The starting design is a nanobody that sits against a largely helical surface of urease subunit gamma from Nitrososphaerota. Its CDR2 loop covers a hydrophobic patch, while CDR1, CDR3 and the framework meet mostly polar and charged side chains nearby.

Target sequence: MIDIQIIIKGEKAQNSFSQKYYYPHESDEEIFFNSVQLVIARIEKKLKINLNEVLTIFLDFLVREHRKKRDIDEIKENLSKLLTHDQVLIGVPELVKKIEFSGRIDLNPKFTIVLNEPILIPEYIIKA

Starting nanobody: EVQLVESGGGLVQAGGSLRLSCVASGINLGFGYAAWYRQPPGNERDWVATIFLVYISYADSVKGRFTVSRDNAKNTLYLQMNSLEPEDTATYYCWDGRTDIWGQGTLVTVSS

Backbone model:
């Protein structure tokens, strides 16, 4: 069971929104995991991904690591290491300045994870 | 049919090295979520390493000694094990996160 609300805040306050991911049964979760594979295929082809595809990747990692009993603080740290600016469409990093994940996975206690600027700037860009 | 087949296990002296391979068939490993686990004799299966996109992580007990990599052209996941210790003795399994399929395992025995 996946029951996660994502709240996103962009660079401008009016660019905030929330999205609910609710998959109570394995058959519902299968639909989500199939969508993850489509996003991974786009990344493998070096295509840039949109905001919803970014959220899909983050949620997939969160669910998998949480189910493997990884510590929440470790999951939070590692979510910020998944994607770089060159993998996303122009404007997406400005839309995801802050992400909050809250809810529960399976019968585990509810949790909250807050990320700030979770999309990395590639090292070669930083040194320019 | 989806299969993962580990190989490269064996008997090795402490301080030695082994390279494990996990060849997938019926699926493309790609950049998907995959992992290595190990089960020491008489113990539970322990996480060893995870790979997903460019993200790689290791259990504290193997950091600096083990390296995970993949070769997508060969549809293969690798685990390079260096500076092996007797505590590394276990059956090593690869796991694909998309299919939730495990390999059959390959036994690694590290003698002192």
């Amino acid at each position: 069971m996946i029951d996660i609300q994502i709240i996103i805040k962009g660079e401008k306050a009016q660019n905030s929104f929330s999205q609910k991911y609710y998959y109570p049964h394995e058959s519902d979760e299968e639909i989500f995991f199939n969508s993850v594979q489509l996003v991974i295929a786009r990344i493998e082809k070096k295509l840039k991904i949109n905001l919803n595809e970014v959220l899909t990747i983050f949620l997939d990692f969160l669910v998998r690591e949480h189910r493997k009993k990884r510590d929440i603080d470790e999951i939070k740290e590692n979510l910020s290491k998944l994607l770089t600016h060159d993998q996303v469409l122009i404007g997406v990093p400005e839309l995801v300045k802050k992400i909050e994940f809250s809810g529960r996975i399976d019968l585990n206690p509810k949790f909250t994870i807050v990320l700030n600027e979770p999309i990395l700037i590639p090292e070669y860009i930083i040194k320019a | 049919e989806v299969q993962l087949v580990e190989s490269g296990g064996g008997l090795v002296q402490a301080g030695g090295s082994l390279r494990l391979s996990c060849v997938a068939s019926g699926i493309n490993l790609g950049f998907g979520y995959a992992a290595w686990y190990r089960q020491p004799p008489g113990n539970e299966r322990d996480w060893v390493a995870t790979i997903f996109l460019v993200y790689i992580s290791y259990a504290d007990s193997v950091k600096g000694r083990f390296t995970v990599s993949r070769d997508n052209a060969k549809n293969t996941l690798y685990l390079q094990m260096n500076s092996l210790e007797p505590e590394d003795t276990a059956t090593y399994y690869c796991w694909d996160g998309r299919t939730d399929i495990w390999g059959q395992g390959t036994l690694v025995t590290v003698s002192s």

All structures here are computed, and every outcome rests on a model's score for the interface, untested by experiment. Residues are numbered sequentially along each chain, without an antibody numbering scheme. Each mutant is made from the baseline, the best design so far, and compared with it. Mutations are always in the binder.

Q: Asn28 in CDR1 has no steady contact with the target. What does Asn28→Thr do?

A: It is expected to hurt, and the mutant has no reliable pose. Contacts do not explain this, though Asn28 may help shape the loop.

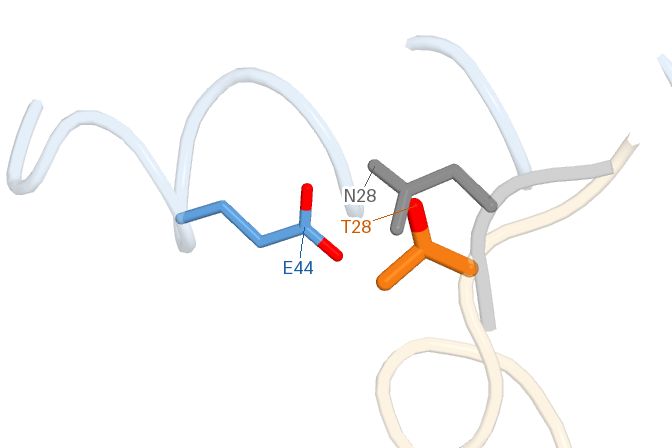
Asn28→Thr laid onto the baseline's pose near target Glu44, with the old side chain gray, the new one orange and the target blue. Only one of the repeated predictions is pictured each time, with dashes for its possible hydrogen bonds; only those that persist from model to model count as bonds in the text.

Q: Ser57 in CDR2 also lacks a steady partner. How does Ser57→Asp fare?

A: The score is essentially unchanged. Asp57 forms a salt bridge with target Arg70, and binder Phe31 picks up target Ile43. The charge pair may only repay the cost of shedding water. The baseline stays.

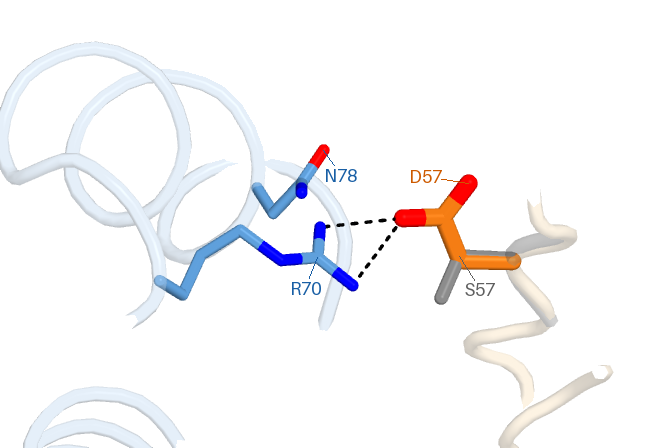
Ser57→Asp with target Arg70 and Asn78.

Q: Arg98 in CDR3 rests against target Gln37. What follows from Arg98→Phe?

A: The mutant is far inferior by the score. The model cannot place it with confidence, so any explanation is tentative, but a wholly nonpolar ring may suit this site poorly.

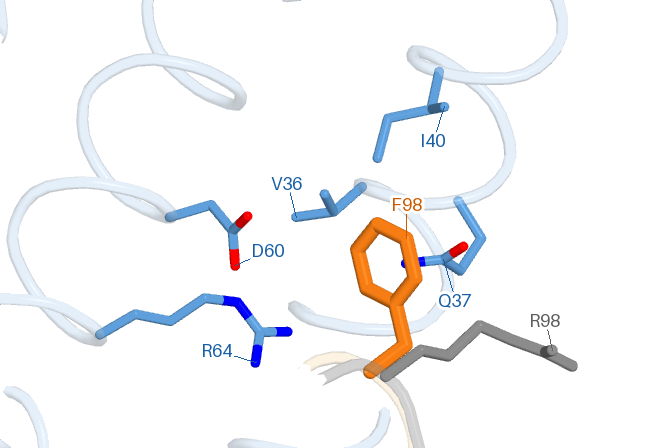
Arg98→Phe laid onto the baseline's pose, with target Val36, Gln37, Ile40, Asp60 and Arg64.

Q: Leu53 in CDR2 lies against target Ile43 and Ile57. What about Leu53→Ile?

A: It makes no real difference and is not kept. Ile53 meets the same two residues, and binder Phe31 again reaches target Ile43. This hydrophobic spot seems to accept either isomer.

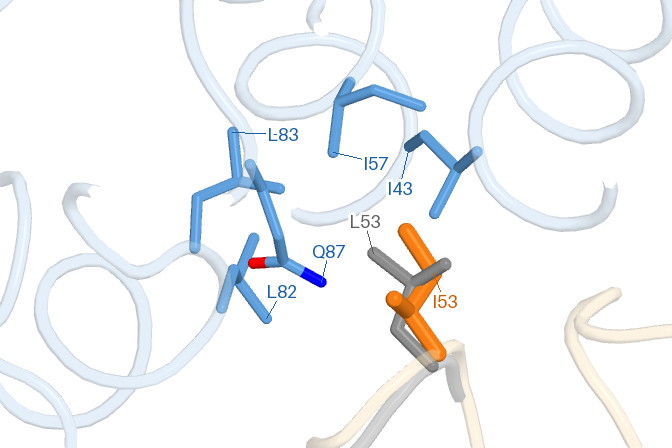
Leu53→Ile with target Ile43, Ile57, Leu82, Leu83 and Gln87.

Q: Val54 in CDR2 only grazes target Lys81 and Leu82. What does Val54→Asn do?

A: It is expected to help greatly, and the mutant becomes the baseline. Asn54 nestles against target Leu82, hydrogen bonds to that residue's backbone through both its own backbone and its side chain, and also bonds to target Gln87. Binder Phe31 gains target Ile43, while binder Tyr33 loses target Phe61. The likely reason for the gain is that a target loop offers polar groups here, which an amide can satisfy and valine's side chain cannot.

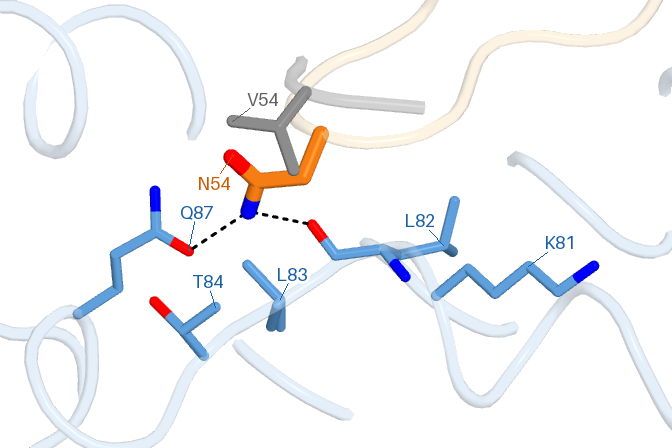
Val54→Asn with target Lys81, Leu82, Leu83, Thr84 and Gln87.

Q: Gly30 in CDR1 brushes target Glu44, and Asn54 bonds to target Leu82 and Gln87. How do Gly30→Pro and Asn54→Gly fare together?

A: By the score, the pair is much inferior, and no dependable pose emerges. Glycine removes the bonding amide, while proline restricts the CDR1 backbone. Either could be responsible.

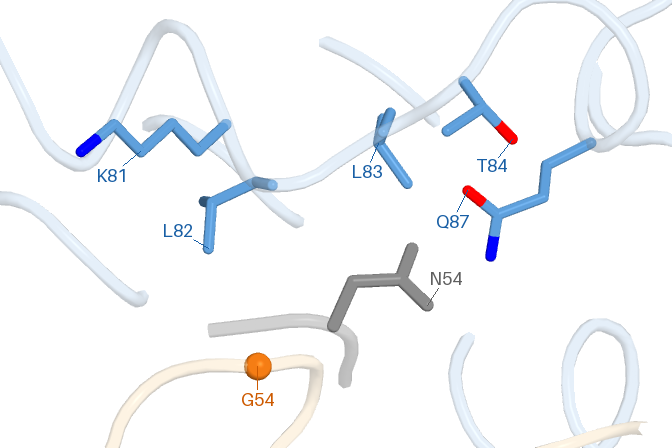
Asn54→Gly with target Lys81, Leu82, Leu83, Thr84 and Gln87.

Q: Ser57 now lightly touches target Arg70, and Arg98 still rests on target Gln37. What comes of Ser57→Ala with Arg98→Phe?

A: This combination is expected to hurt badly. Ala57 has no steady partner, and binder Phe31 loses target Ile43. Phe98 lies against target Val36, Gln37 and Ile40, with a backbone hydrogen bond to Gln37, yet the design is no better for these contacts. Its earlier showing makes Phe98 the likelier cause, although Ala57 is not tested alone.

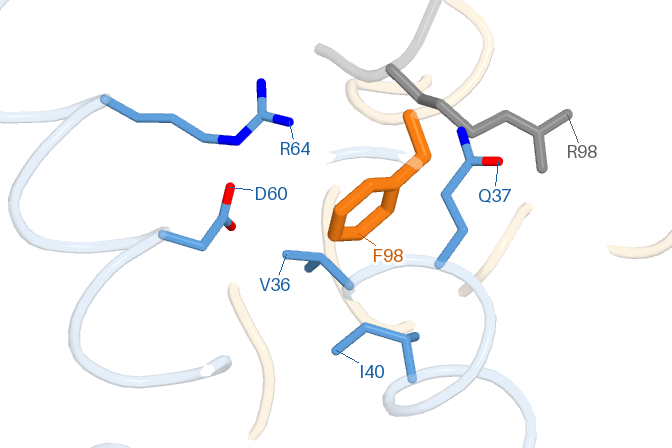
Arg98→Phe with target Val36, Gln37, Ile40, Asp60 and Arg64.

Q: Phe52 in CDR2 sits among target Ile40, Ile57, Phe61 and Leu82. What does Phe52→Tyr do?

A: The mutant is superior by the score and takes over as the baseline. Tyr52 keeps those contacts except Ile57 and adds a hydrogen bond to target Asp60. Binder Tyr55 also gains a hydrogen bond to target Glu65 and packing against target Lys81. The ring probably still fills the hydrophobic pocket while its hydroxyl finds a polar partner.

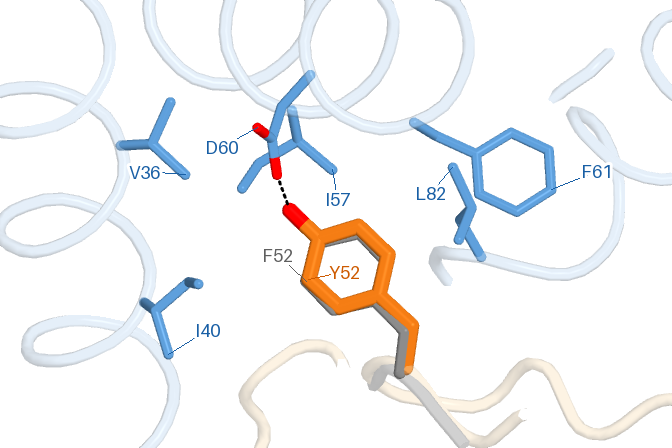
Phe52→Tyr with target Val36, Ile40, Ile57, Asp60, Phe61 and Leu82.

Q: Tyr33 in CDR1 lies against target Arg64 and Glu65, bonding to the latter. Tyr55 in CDR2 covers target Phe61, Asn78, Lys81 and Leu82, with hydrogen bonds to Glu65, Asn78 and the Lys81 backbone. What happens with Tyr33→Val plus Tyr55→Glu?

A: The result is far inferior by the score. Val33 hardly reaches target Arg64, and Glu55 loses target Glu65 and Lys81. Binder Trp95 and Gly97 lose their holds on target Lys68 and Arg64, although binder Arg98 gains a salt bridge with target Glu44. Shortening one side chain and placing a charge on hydrophobic surface could both be costly.

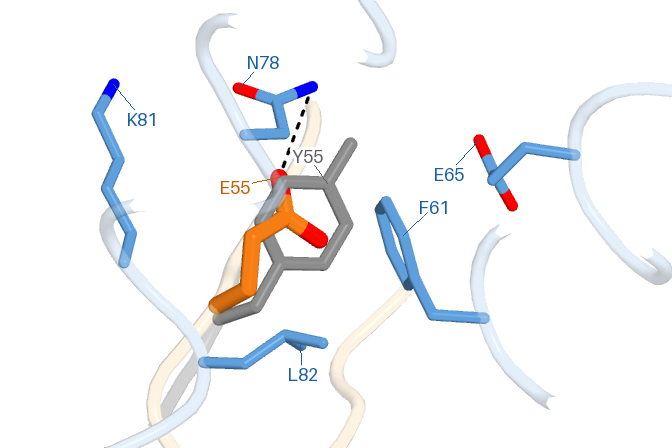
Tyr55→Glu with target Phe61, Glu65, Asn78, Lys81 and Leu82.

Q: Arg98 still leans on target Gln37. What does Arg98→Phe do alone, with Tyr52 and Asn54 in place?

A: It is expected to hurt. Phe98 trades Gln37 for target Val36, Ile40 and Arg64. Despite a few new contacts elsewhere, binder Phe31 loses target Ile43 and Glu44, including its backbone hydrogen bond. Settling the ring here may shift CDR1 out of place.

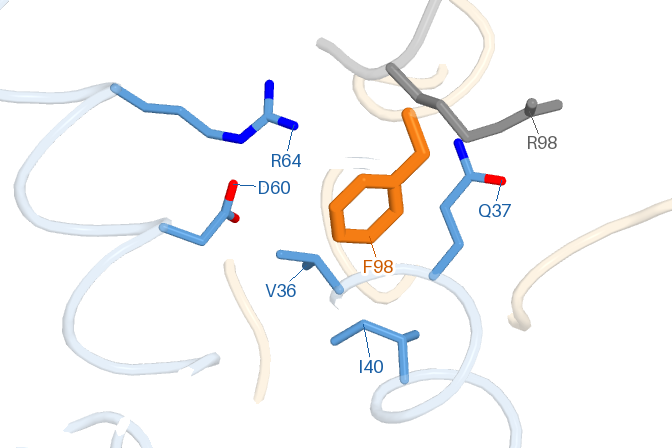
Arg98→Phe with target Val36, Gln37, Ile40, Asp60 and Arg64.

Q: Tyr52 contacts target Ile40, Phe61 and Leu82 and bonds to target Asp60. How does Tyr52→Leu compare?

A: It is markedly inferior by the score, with no trustworthy pose. Phenylalanine also lacks the hydroxyl yet holds a pose, so the pocket probably needs the size and flat face of an aromatic ring.

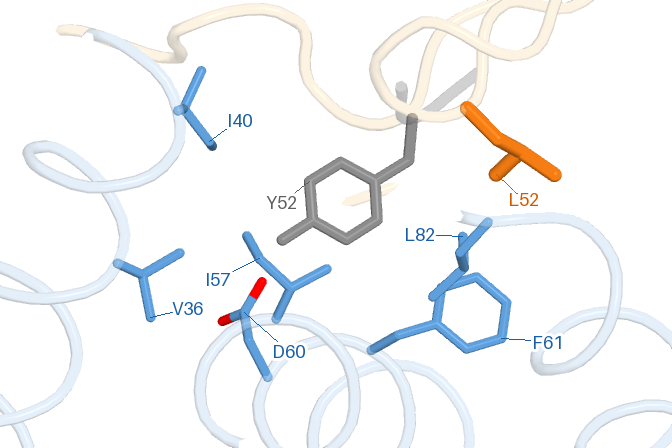
Tyr52→Leu with target Val36, Ile40, Ile57, Asp60, Phe61 and Leu82.

Q: Asn54 bonds to target Leu82 and Gln87, and Tyr55 spans target Phe61, Asn78, Lys81 and Leu82. What do Asn54→Val and Tyr55→Glu do together?

A: They are expected to hurt severely, and the placement becomes uncertain. Restoring valine undoes an earlier large gain, which could be explanation enough, so the share due to Glu55 is unknown.

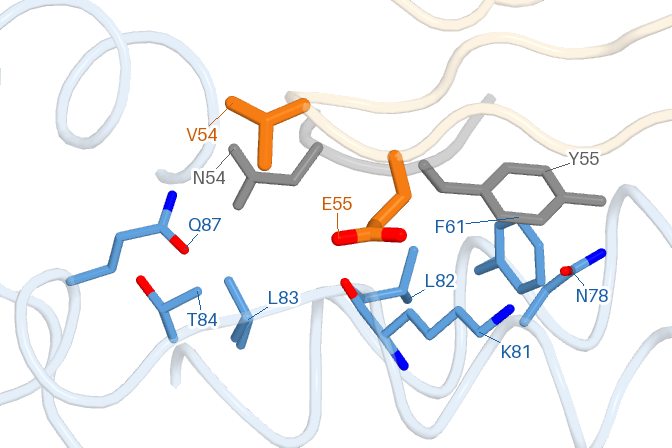
Asn54→Val and Tyr55→Glu with target Phe61, Asn78, Lys81, Leu82, Leu83, Thr84 and Gln87.

Q: Tyr33 lies along target Arg64 and bonds to target Glu65. What is the effect of Tyr33→Glu?

A: The mutant is inferior by the score. Glu33 forms salt bridges with target Arg64 and Lys68, but sits close to the like charge of Glu65. Binder Tyr55 loses target Glu65 and Leu82, and binder Trp95 loses target Lys68. A large neutral ring seems to suit this patch of mixed charge better than an acid.

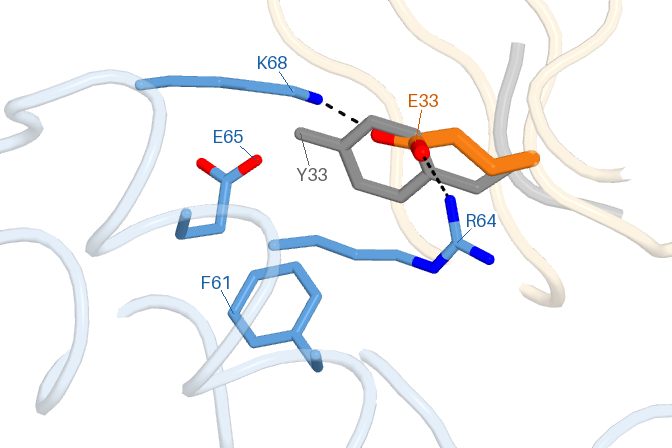
Tyr33→Glu with target Phe61, Arg64, Glu65 and Lys68.

Q: Leu29 in CDR1 makes no lasting contact with the target. What about Leu29→Ile?

A: The score stays about level, and the baseline stands. Ile29 merely skims target Glu44, so this conservative swap probably has little to act on.

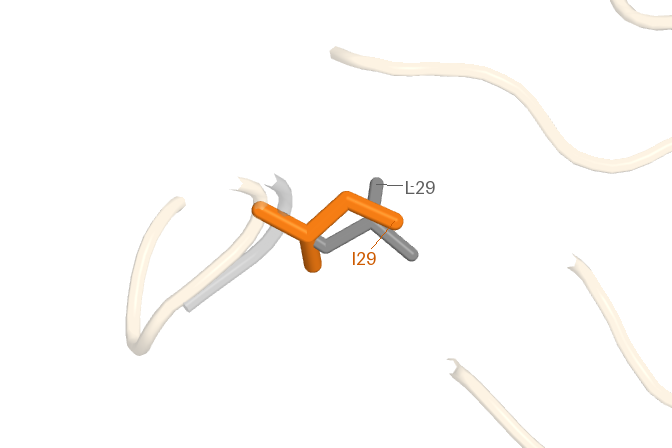
Leu29→Ile, with no target residue close enough to be drawn.

Q: Leu53 touches target Ile43 and Ile57, while Tyr55 covers target Phe61 and Leu82 and bonds to Glu65, Asn78 and Lys81. How do Leu53→Ile and Tyr55→Leu fare together?

A: The pair is expected to help, and both mutations enter the baseline. Ile53 adds target Leu83 to its contacts. Leu55 keeps the packing against target Phe61, Asn78, Lys81 and Leu82 without tyrosine's hydrogen bonds, and binder Tyr33 regains target Phe61. Hydrophobic fit apparently matters more here than those bonds. Ile53 alone was neutral earlier, which points toward Leu55 or the combination, but Leu55 is not isolated.

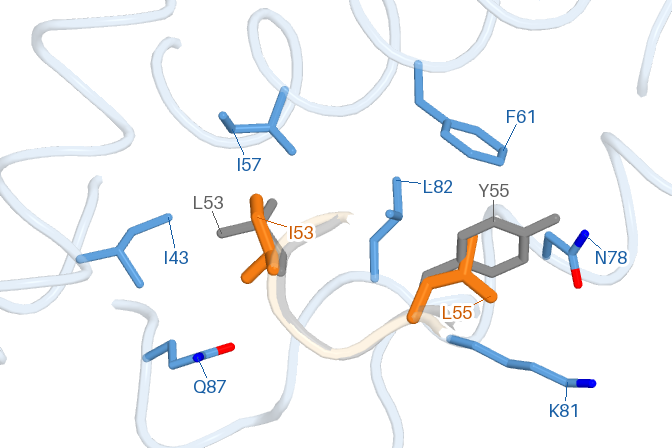
Leu53→Ile and Tyr55→Leu with target Ile43, Ile57, Phe61, Asn78, Lys81, Leu82 and Gln87.

Q: Ile53 now meets target Ile43, Ile57 and Leu83, and Leu55 meets target Phe61, Asn78, Lys81 and Leu82. What if they trade identities, with Ile53→Leu and Leu55→Ile?

A: The swap is far inferior by the score. Leu53 exchanges target Leu83 for Leu82, and Ile55 keeps the same partners, so local contacts explain little. Farther off, binder Phe31 loses target Ile43 and Glu44, although binder Gly32, Tyr33 and Tyr52 gain contacts. Since leucine was tolerated at position 53 before, isoleucine's branch near the backbone may fit position 55 poorly and shift the binder.

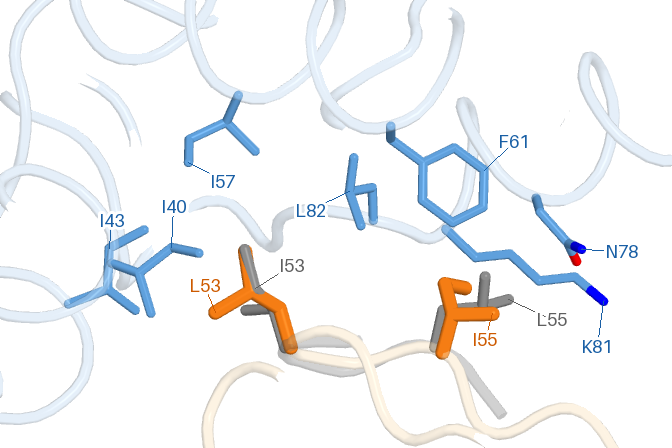
Ile53→Leu and Leu55→Ile with target Ile40, Ile43, Ile57, Phe61, Asn78, Lys81 and Leu82.

Q: Arg98 now both rests on and hydrogen bonds to target Gln37. What does Arg98→Tyr do?

A: It is expected neither to help nor to hurt, so arginine stays. Tyr98 keeps the Gln37 packing and bonds to target Asn34 instead. Neither a positive charge nor the absence of a ring seems essential. A hydrogen-bonding tip may be what phenylalanine lacks, though that was tested on other baselines.

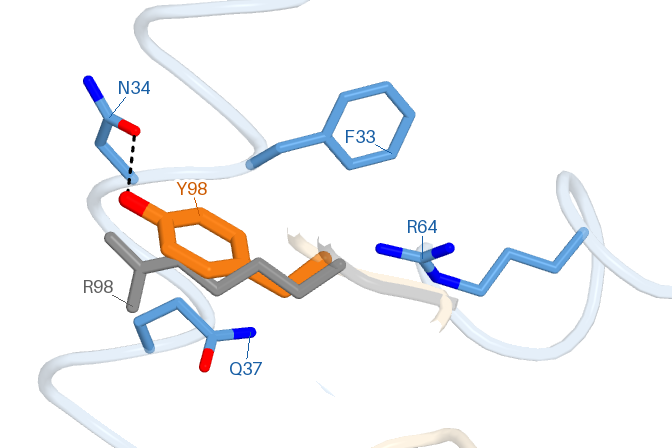
Arg98→Tyr with target Phe33, Asn34, Gln37 and Arg64.

Q: Gly32 in CDR1 makes only glancing contact with target Ile40 and Glu44. How does Gly32→Ala fare?

A: The two designs are about equal by the score, and glycine is retained. Ala32 touches the same residues just as lightly, suggesting room for a methyl group but little to gain from it.

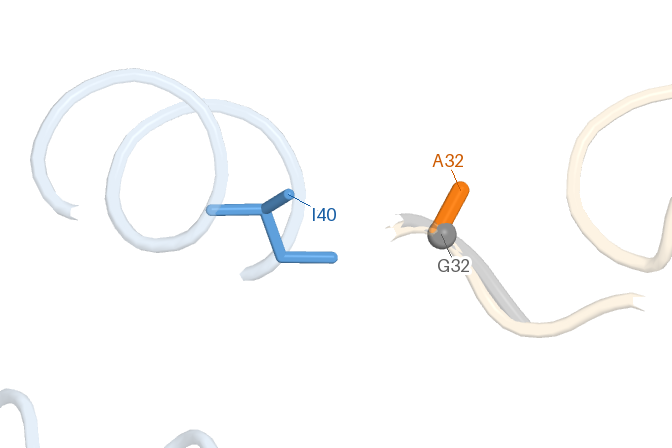
Gly32→Ala with target Ile40.

The best design overall carries Phe52→Tyr, Leu53→Ile, Val54→Asn and Tyr55→Leu, all in CDR2. It is far superior to the start by the score, and its interface is predicted with confidence.

Final nanobody: EVQLVESGGGLVQAGGSLRLSCVASGINLGFGYAAWYRQPPGNERDWVATIYINLISYADSVKGRFTVSRDNAKNTLYLQMNSLEPEDTATYYCWDGRTDIWGQGTLVTVSS

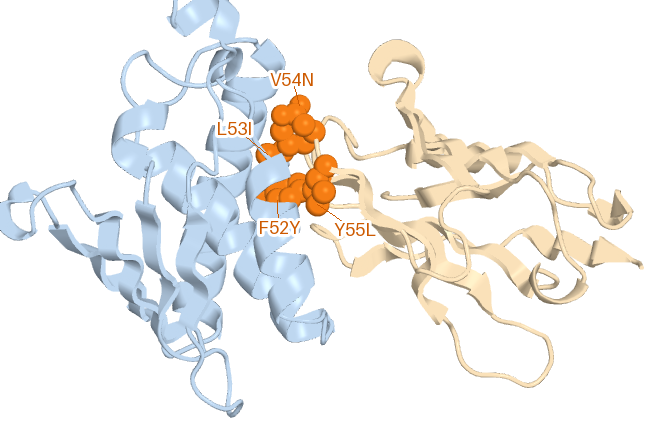
The whole final complex, with the target pale blue, the binder pale orange and side chains that differ from the start as orange spheres.

For this target, the predictions favor a closely fitted CDR2. Binder position 52 needs an aromatic ring against target Ile40, Phe61 and Leu82, preferably tyrosine to reach target Asp60. Position 54 does best with asparagine, bonding to the target's Leu82 backbone and Gln87. On either side, the preferred hydrophobic pairing is Ile53, against target Ile43, Ile57 and Leu83, with Leu55, against target Phe61 and Leu82.

Around this core, the predictions favor keeping binder Phe31 on target Ile43 and Glu44, binder Tyr33 on target Arg64 and Glu65, and arginine or tyrosine at position 98 beside target Gln37. Binder Tyr37, Trp47, Trp95 and Gly97 supply further contacts with target Arg64, Lys68 and Arg70, but are not varied.

The choices to avoid are Thr28, Glu33, Leu52, Val54 and Phe98. Pro30, Val33, Gly54, Glu55, Ile55 and Ala57 appear only in inferior double mutants, so the case against each is less certain. An added salt bridge or extra packing does not by itself improve predicted binding, especially when contacts elsewhere are lost.